# Designing a nanobody against RsmD

A leucine on a helix, one turn from an aspartate, marks the centre of this site on RsmD, the bacterial 16S rRNA (guanine(966)-N(2))-methyltransferase. The binder is a nanobody of 114 residues. All structures and binding effects described here are computed predictions, and none has been measured.

Target sequence: MRVIAGVAKGHKLVKPSGDHIRPTRDRVKEAIFNSLHSYGLINGRTFIDLFSGTGSLGIEALSRGAKSVVFVDNHAEAIDCIMLNVEKLNYGPSSKIQKADAINFLRKEDYFDVALLDPPYKYEHWGKLLKRINAKSIVIESSEPVTLESDWQIIKSQKYGQTNLLIASH

Starting nanobody: QVQLVETGGGLVQPGGSLRLSCTASGFPVGDYLMTWYRQAPGKQRELVAVIFRGGGSTNYTDSVRGRFTISRDNTKNMVYLQMNSLKPEDTAVYYCNVIGGPSWGQGTQVTVSS

Structure prediction before any mutation:
């Protein structure tokens, strides 16, 4: 698995063994960041990468010019991968890495320009998660369609194989 | 306090083998992701091998895959790097590290030369 574009393009990321941490496929990652680029939502922006896994999405954002990323995951092996990949690419100063439950980590006073939401397959807590998010824009990868409240304006809604990609702003 | 001391380096001919040891104190190596890095003259330090906490899943940079093996002994609180089929391009100072840990130690010099 590799960084697709930006300053760190082509660098390989360490991935965890086993199937419980599944990185975003390259074509989905490219679709996400091409869309974010088209709407001016990368350069100089603050990101939170919830359910970060290996950190692939947050690291891609940094490589493409994001100001900072907060990486959150509740698995120790994922946090290890994120720390290693961030250190390997010298993104330490632009990164905050937190072992935490995504919903419990979120605070209303903590604002982000973009939230990246790639929870485990068949995630059941979208309503609670989305009420806690304080972000201008959200990127949702889900196994099933996610319904947003009317205050979100949908930028992109598309299916890539088994993945539903939804990008929205308010 | 956390300390990591690397030993086992030396001069070896191409095709030879060395085993590096890392003695850890101040924390149990089994509870953390442990790494070996290397730094050749005039180059930046690069990741060589990683061993994950718990079950000991491993990963390697492409240039050493199949030749180097990282392992650890939790009872001795040590991490090892077995280096086989050594090449001149493996010449470097090798450093053991703990993920999220403090500054680098002194390292151990490996020189592969005929």
């Amino acid at each position: 698995m590799r960084v697709i574009a930006g300053v760190a393009k082509g660098h390989k990321l360490v991935k965890p063994s086993g199937d419980h941490i599944r990185p975003t496929r390259d074509r989905v990652k490219e679709a996400i960041f091409n869309s974010l680029h088209s709407y001016g939502l990368i350069n100089g922006r603050t990101f939170i990468d919830l359910f970060s896994g290996t950190g692939s999405l947050g690291i891609e954002a940094l490589s493409r010019g994001a100001k900072s990323v907060v990486f959150v995951d509740n698995h120790a092996e994922a946090i290890d991968c994120i720390m290693l990949n961030v250190e390997k690419l010298n993104y330490g100063p632009s990164s905050k890495i937190q072992k935490a439950d995504a919903i419990n980590f979120l605070r209303k006073e903590d604002y982000f320009d973009v939230a990246l939401l790639d929870p485990p397959y068949k995630y059941e807590h979208w309503g609670k998660l989305l009420k806690r998010i304080n972000a201008k824009s959200i990127v949702i990868e889900s196994s099933e369609p996610v319904t947003l409240e009317s205050d979100w304006q949908i930028i992109k809604s598309q299916k890539y194989g088994q993945t539903n990609l939804l990008i929205a702003s308010h | 306090q956390v300390q990591l001391v690397e030993t086992g380096g030396g001069l070896v001919q191409p095709g030879g083998s060395l085993r590096l040891s890392c003695t850890a104190s101040g924390f149990p190596v089994g509870d953390y992701l442990m790494t070996w890095y290397r730094q050749a003259p005039g180059k930046q330090r690069e990741l060589v091998a990683v061993i994950f906490r718990g079950g000991g899943s491993t990963n390697y940079t492409d240039s050493v895959r199949g030749r180097f093996t990282i392992s650890r002994d939790n009872t001795k609180n040590m991490v090892y790097l077995q280096m086989n089929s050594l090449k001149p391009e493996d010449t470097a100072v090798y450093y053991c590290n703990v993920i999220g840990g403090p500054s680098w130690g002194q390292g151990t010099q490996v020189t592969v030369s005929s």

Numbering runs sequentially along each chain, without an antibody scheme. In the starting model, the target's Leu84 is surrounded by the binder's Leu33, Leu47, Val50 and Ile99. Binder Arg53 and Asp62 form salt bridges with target Asp80 and Lys12, respectively. Each design is compared with the parent sequence, meaning the best one so far.

Design 1 changes leucine 33 to lysine in CDR1, where the leucine rests against the target's Asp80 and Leu84. This binder is predicted to be a far weaker hit than the parent sequence. It finds no reliable pose. Lysine could in principle pair with Asp80, but its long, charged side chain probably fits poorly beside Leu84.

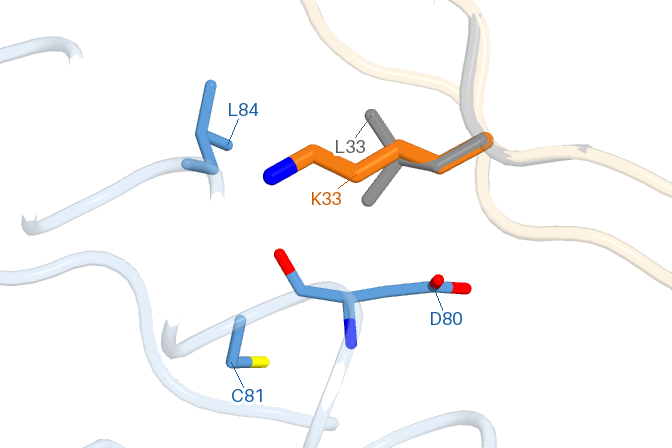
Leucine 33 (gray) to lysine (orange), laid onto the parent's pose, with target Asp80, Cys81 and Leu84 in blue. Here and below, any dashes link polar atoms that lie close in one sampled model; the text goes by what most predictions agree on, which may be fewer bonds.

Design 2 changes leucine 33 to glutamine, at the same spot over target Asp80 and Leu84. The mutation seems to hurt predicted binding badly. No convincing complex emerges, and since glutamine is neutral, charge alone is unlikely to explain both results.

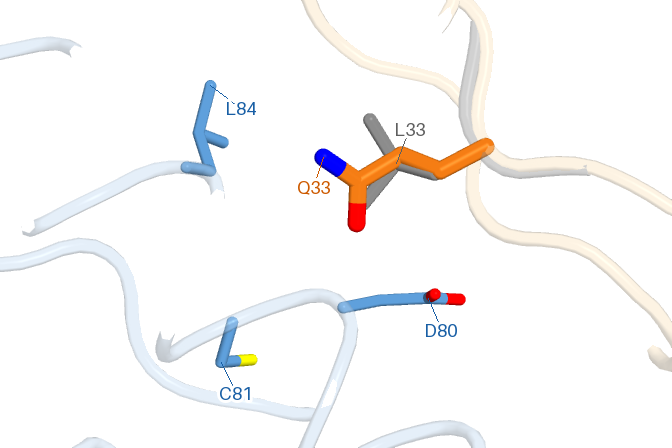
Leucine 33 to glutamine, laid onto the parent's pose, with target Asp80, Cys81 and Leu84.

Design 3 combines leucine 33 to phenylalanine, again facing target Asp80 and Leu84, with glycine 100 to leucine at a CDR3 position lacking steady contact. The model estimates that the pair greatly diminishes binding. The pose is uncertain. Added bulk may crowd the interface, though either mutation could be responsible.

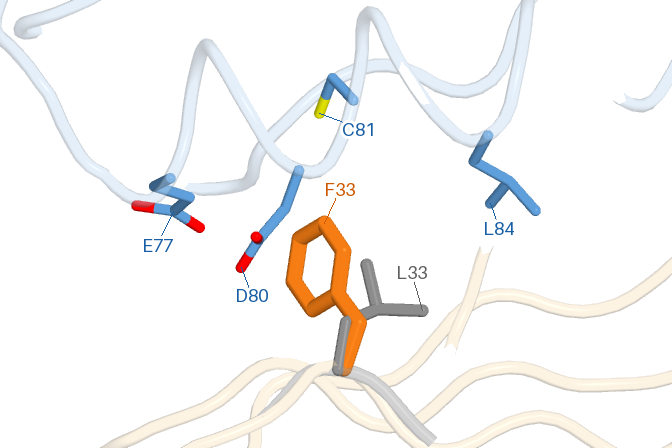
Leucine 33 to phenylalanine, laid onto the parent's pose, with target Glu77, Asp80, Cys81 and Leu84.

Design 4 changes phenylalanine 52 to tryptophan in CDR2, where the ring lies against target Pro16, Glu77 and Cys81. Modelled binding is essentially unaltered, and the parent sequence stays. Tryptophan reaches target Lys15, Pro16, Asp80 and Leu84, apparently trading one useful set of contacts for another.

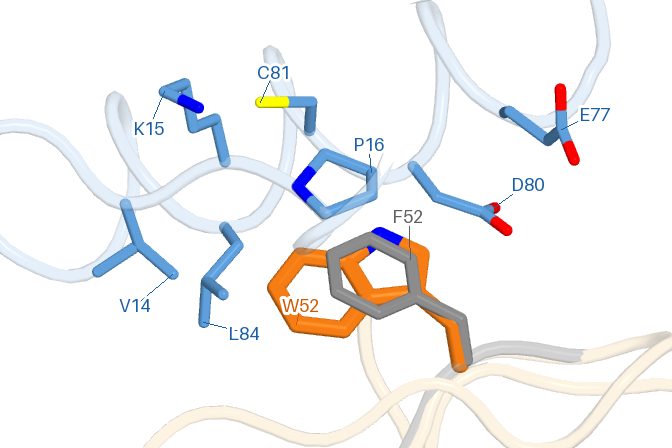
Phenylalanine 52 to tryptophan, with target residues including Lys15, Pro16, Asp80 and Leu84.

Design 5 changes valine 50 to tryptophan and asparagine 59 to leucine, both in CDR2. The valine touches target Leu84, while the asparagine grazes Val14 and Lys15. This binder is a far weaker predicted hit and cannot be placed reliably. Tryptophan may overfill the space beside Leu84, but the two effects cannot be separated.

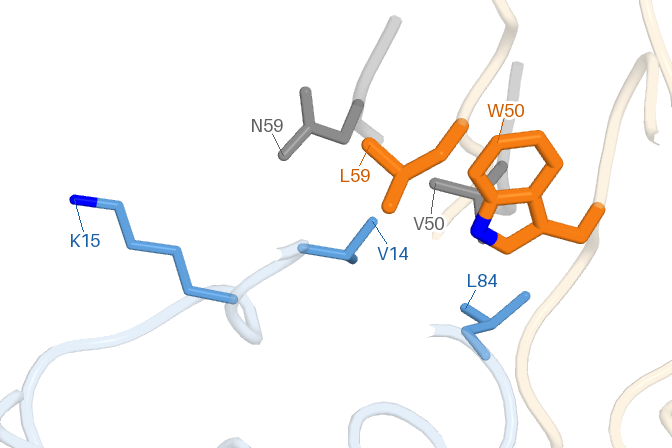
Valine 50 to tryptophan and asparagine 59 to leucine, with target Val14, Lys15 and Leu84.

Design 6 changes asparagine 59 to lysine, replacing that glancing contact with target Val14 and Lys15. The mutation seems to hurt in the model. Lysine hydrogen-bonds to the backbone of target Lys15 and Pro16 and lies along Pro16 and Ser17, while binder Arg53 leaves target Ala76. These contacts do not readily explain the decline.

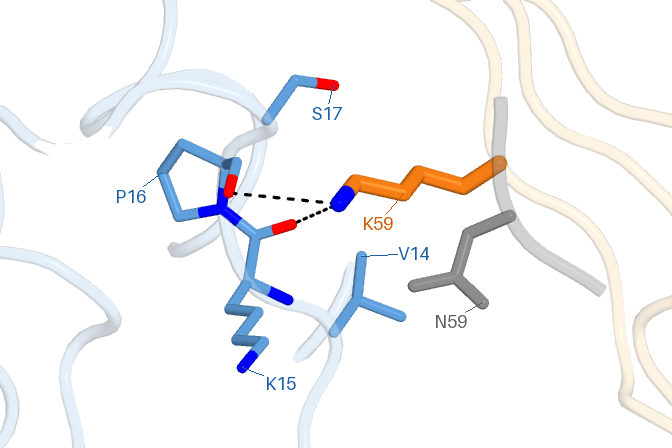
Asparagine 59 to lysine, with target Val14, Lys15, Pro16 and Ser17.

Design 7 changes arginine 53 to histidine in CDR2. The arginine leans on target Ala76 and forms the salt bridge with Asp80. The model estimates sharply diminished binding, with no dependable pose. Histidine, shorter and mostly neutral, presumably cannot replace that ion pair.

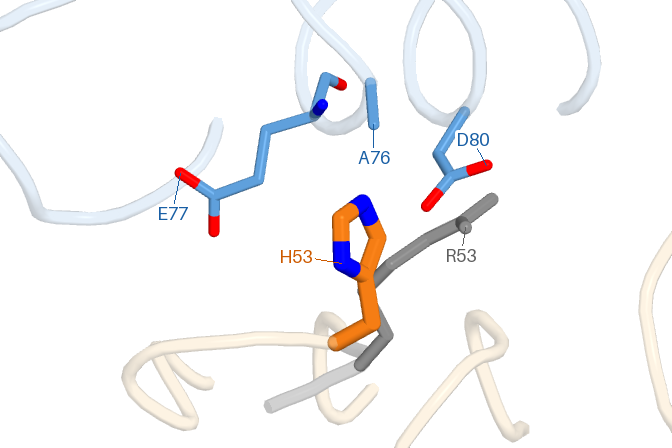
Arginine 53 to histidine, with target Ala76, Glu77 and Asp80.

Design 8 changes arginine 53 to glutamine and serine 57 to aspartate, replacing both the partner of target Asp80 and a CDR2 residue hydrogen-bonded to target Ser17. The model reports severely impaired binding and no settled placement. Removing a positive charge and adding a negative one probably suits this acidic patch poorly, although their shares are unknown.

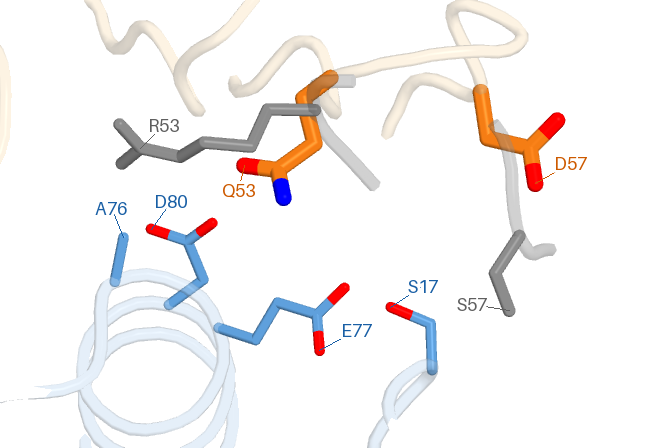
Arginine 53 to glutamine and serine 57 to aspartate, with target Ser17, Ala76, Glu77 and Asp80.

Design 9 changes leucine 33 to isoleucine, reshaping the side chain over target Asp80 and Leu84. The binder is predicted to be a comparable hit, so leucine stays. The pose shifts, and isoleucine touches only Asp80. Binder Ile99 and the Gly100 backbone gain contact with target Glu87, perhaps compensating as Phe52 and Arg53 lose their packing against target Glu77 and Ala76.

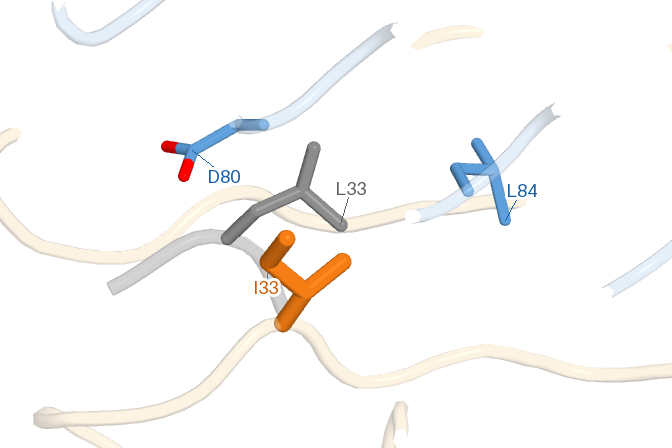
Leucine 33 to isoleucine, with target Asp80 and Leu84.

Design 10 changes valine 50 to phenylalanine and phenylalanine 52 to isoleucine. The original residues cover target Leu84 and the patch of Pro16, Glu77 and Cys81, respectively. The pair seems to hurt computed binding greatly, leaving the pose unresolved. Crowding at 50, loss of the ring at 52, or both could be the cause.

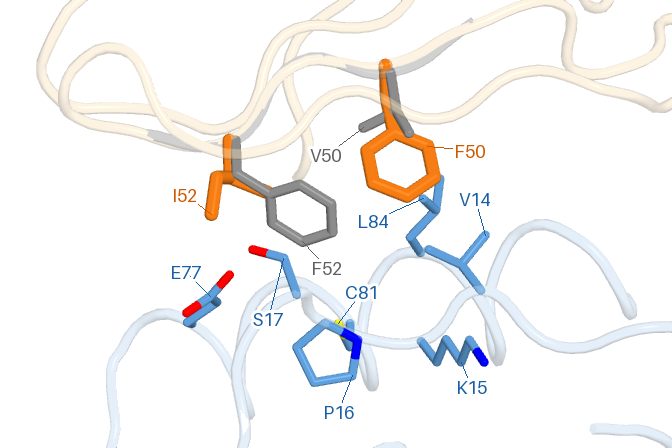
Valine 50 to phenylalanine and phenylalanine 52 to isoleucine, laid onto the parent's pose, with target residues including Pro16, Glu77, Cys81 and Leu84.

Design 11 changes isoleucine 99 to leucine in CDR3, where it sits on target Met83 and Leu84. The model estimates little change in binding, and the mutation is not kept. Leucine retains both contacts and adds Asp80, while binder Arg65 approaches the like-charged target Lys12. Either aliphatic shape appears to serve.

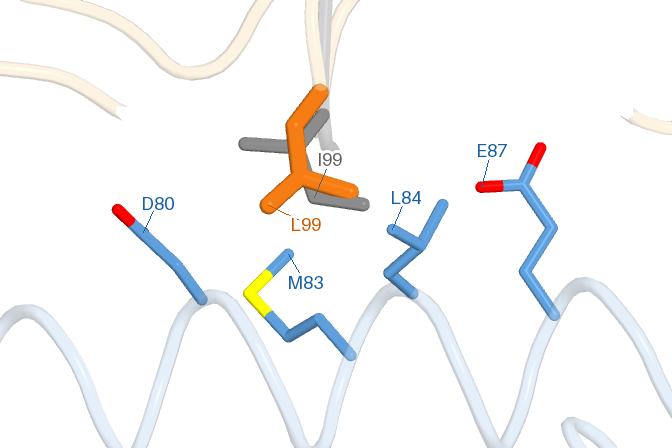
Isoleucine 99 to leucine, with target Asp80, Met83, Leu84 and Glu87.

Design 12 changes glycine 101 to asparagine, at a CDR3 position with no persistent target contact. The model reports improved binding, and this becomes the parent sequence. Asparagine makes no steady contact either, and binder Phe52 and Arg53 lose their packing against target Glu77 and Ala76. The contacts do not explain the gain, though replacing a flexible glycine might steady the loop.

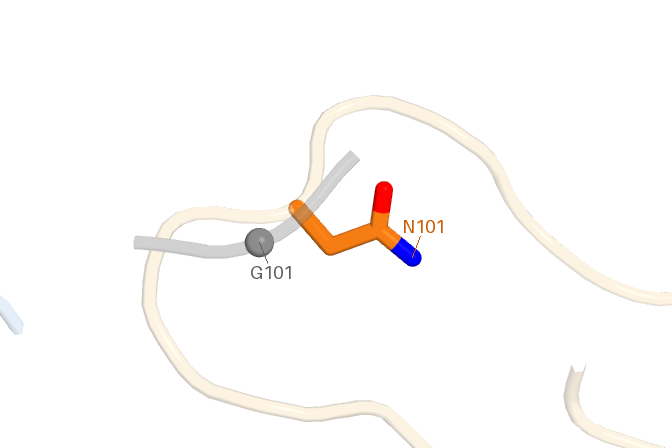
Glycine 101 to asparagine, with no target residue close enough to draw.

Design 13 changes leucine 33 to serine in the new parent, where leucine still meets target Asp80 and Leu84. This binder is predicted to be a far stronger hit and is carried forward. Serine touches Asp80 and hydrogen-bonds to it. Binder Phe52 gains packing against target Glu77 and Asp80, and framework Tyr37 against Glu87. A short side chain probably places a donor at the carboxylate while letting the surfaces close, which the longer lysine and glutamine may prevent.

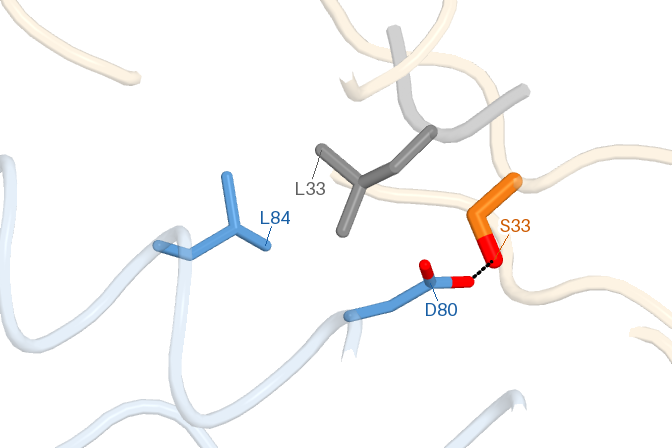
Leucine 33 to serine, with target Asp80 and Leu84.

Design 14 changes serine 33 to leucine and isoleucine 99 to proline. The serine bonds to target Asp80, and the isoleucine now spans Asp80, Met83 and Leu84. The pair seems to hurt predicted binding severely. Leucine regains Leu84 but forfeits the hydrogen bond, and proline reaches only Met83 and Leu84. Binder Tyr37, Phe52 and Arg53 each lose a contact too. Undoing the serine may account for much of this, so proline's own effect is unclear.

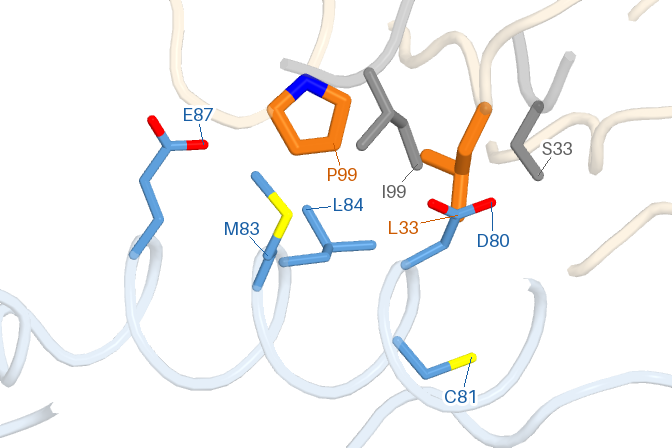
Serine 33 to leucine and isoleucine 99 to proline, with target Asp80, Cys81, Met83, Leu84 and Glu87.

Design 15 changes phenylalanine 52 to valine. In this parent the ring contacts the target's loop at Val14 and Pro16 and its helix at Glu77, Asp80, Cys81 and Leu84. The model estimates greatly diminished binding. Valine keeps only Glu77, and binder Asp62 loses its packing against target Lys12. Bridging loop and helix evidently takes a large side chain, which fits the earlier tolerance of tryptophan.

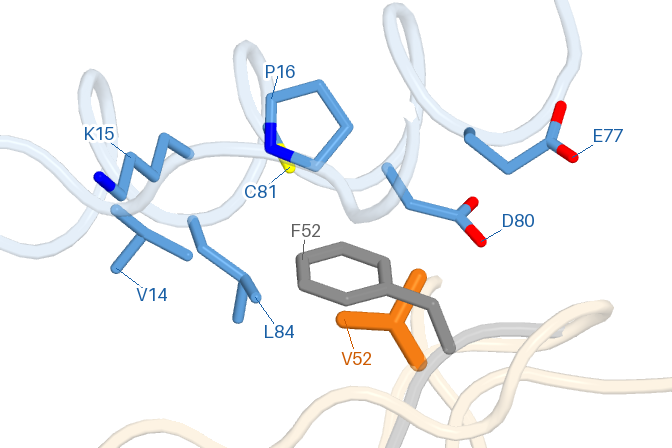
Phenylalanine 52 to valine, with target residues including Val14, Pro16, Glu77, Asp80, Cys81 and Leu84.

Design 16 changes glycine 55 to serine and isoleucine 99 to valine. The CDR2 glycine has no stable contact, while the isoleucine covers target Asp80, Met83 and Leu84. Modelled binding improves, and both mutations enter the parent sequence. Serine hydrogen-bonds to target Glu77 and valine preserves the isoleucine's contacts, although binder Asp62 packs less against target Lys12. The new bond is a plausible contributor, but neither mutation is tested alone.

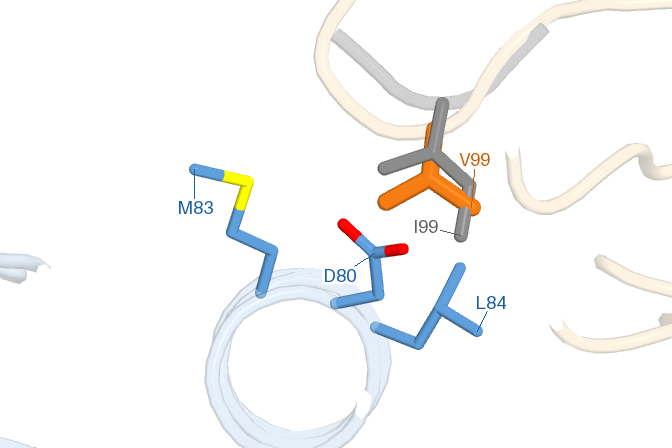
Isoleucine 99 to valine, with target Asp80, Met83 and Leu84.

Design 17 changes serine 55 to threonine, at the hydrogen bond to target Glu77. The binder is predicted to be a comparable hit, so serine stays. Threonine keeps the bond and also touches target His20, suggesting that its extra methyl group is tolerated but adds little.

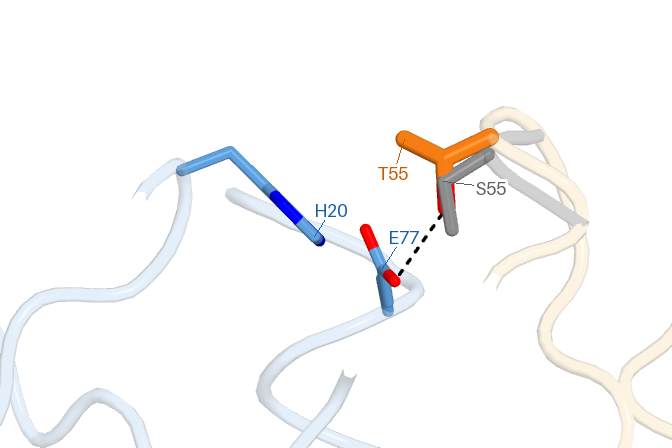
Serine 55 to threonine, with target His20 and Glu77.

The best overall is design 16, which has a confidently modelled interface and is predicted to bind far better than the start. It carries leucine 33 to serine, glycine 55 to serine, isoleucine 99 to valine and glycine 101 to asparagine.

Final nanobody: QVQLVETGGGLVQPGGSLRLSCTASGFPVGDYSMTWYRQAPGKQRELVAVIFRGSGSTNYTDSVRGRFTISRDNTKNMVYLQMNSLKPEDTAVYYCNVVGNPSWGQGTQVTVSS

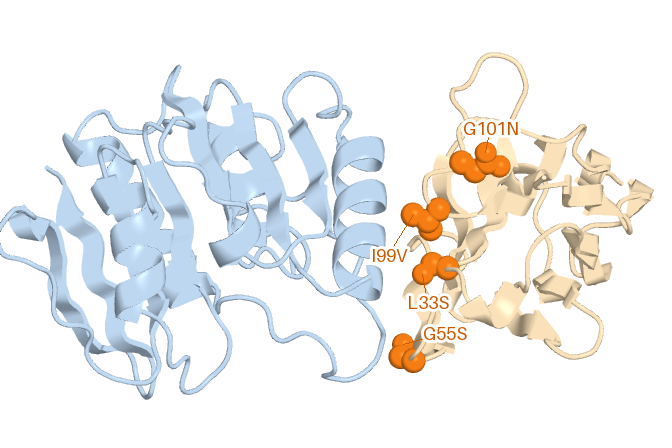
The final complex, with the target pale blue, the binder pale orange and the side chains that differ from the start as orange spheres.

The predictions favor a binder that covers the target's Met83 and Leu84 with modest aliphatic side chains: Leu47, Val50, and valine, isoleucine or leucine at 99. A large aromatic at binder position 52 joins this patch to the target's Pro16 loop. The acidic part of the helix is best met by Arg53 and a small hydrogen-bond donor at 33, both facing target Asp80, with hydroxyls at 55 and 57 facing Glu77. At the rim, binder Tyr37 bonds to target Glu87, Asn59 to the Lys15 backbone, and Asp62 retains its salt bridge with Lys12. Asparagine is favored over glycine at 101 despite making no steady contact.

The same predictions argue against long polar side chains at 33, a small residue at 52, loss of the arginine at 53 and lysine at 59. Aromatics at 33 or 50, aspartate at 57 and proline at 99 also deserve caution, although each appears only alongside another mutation.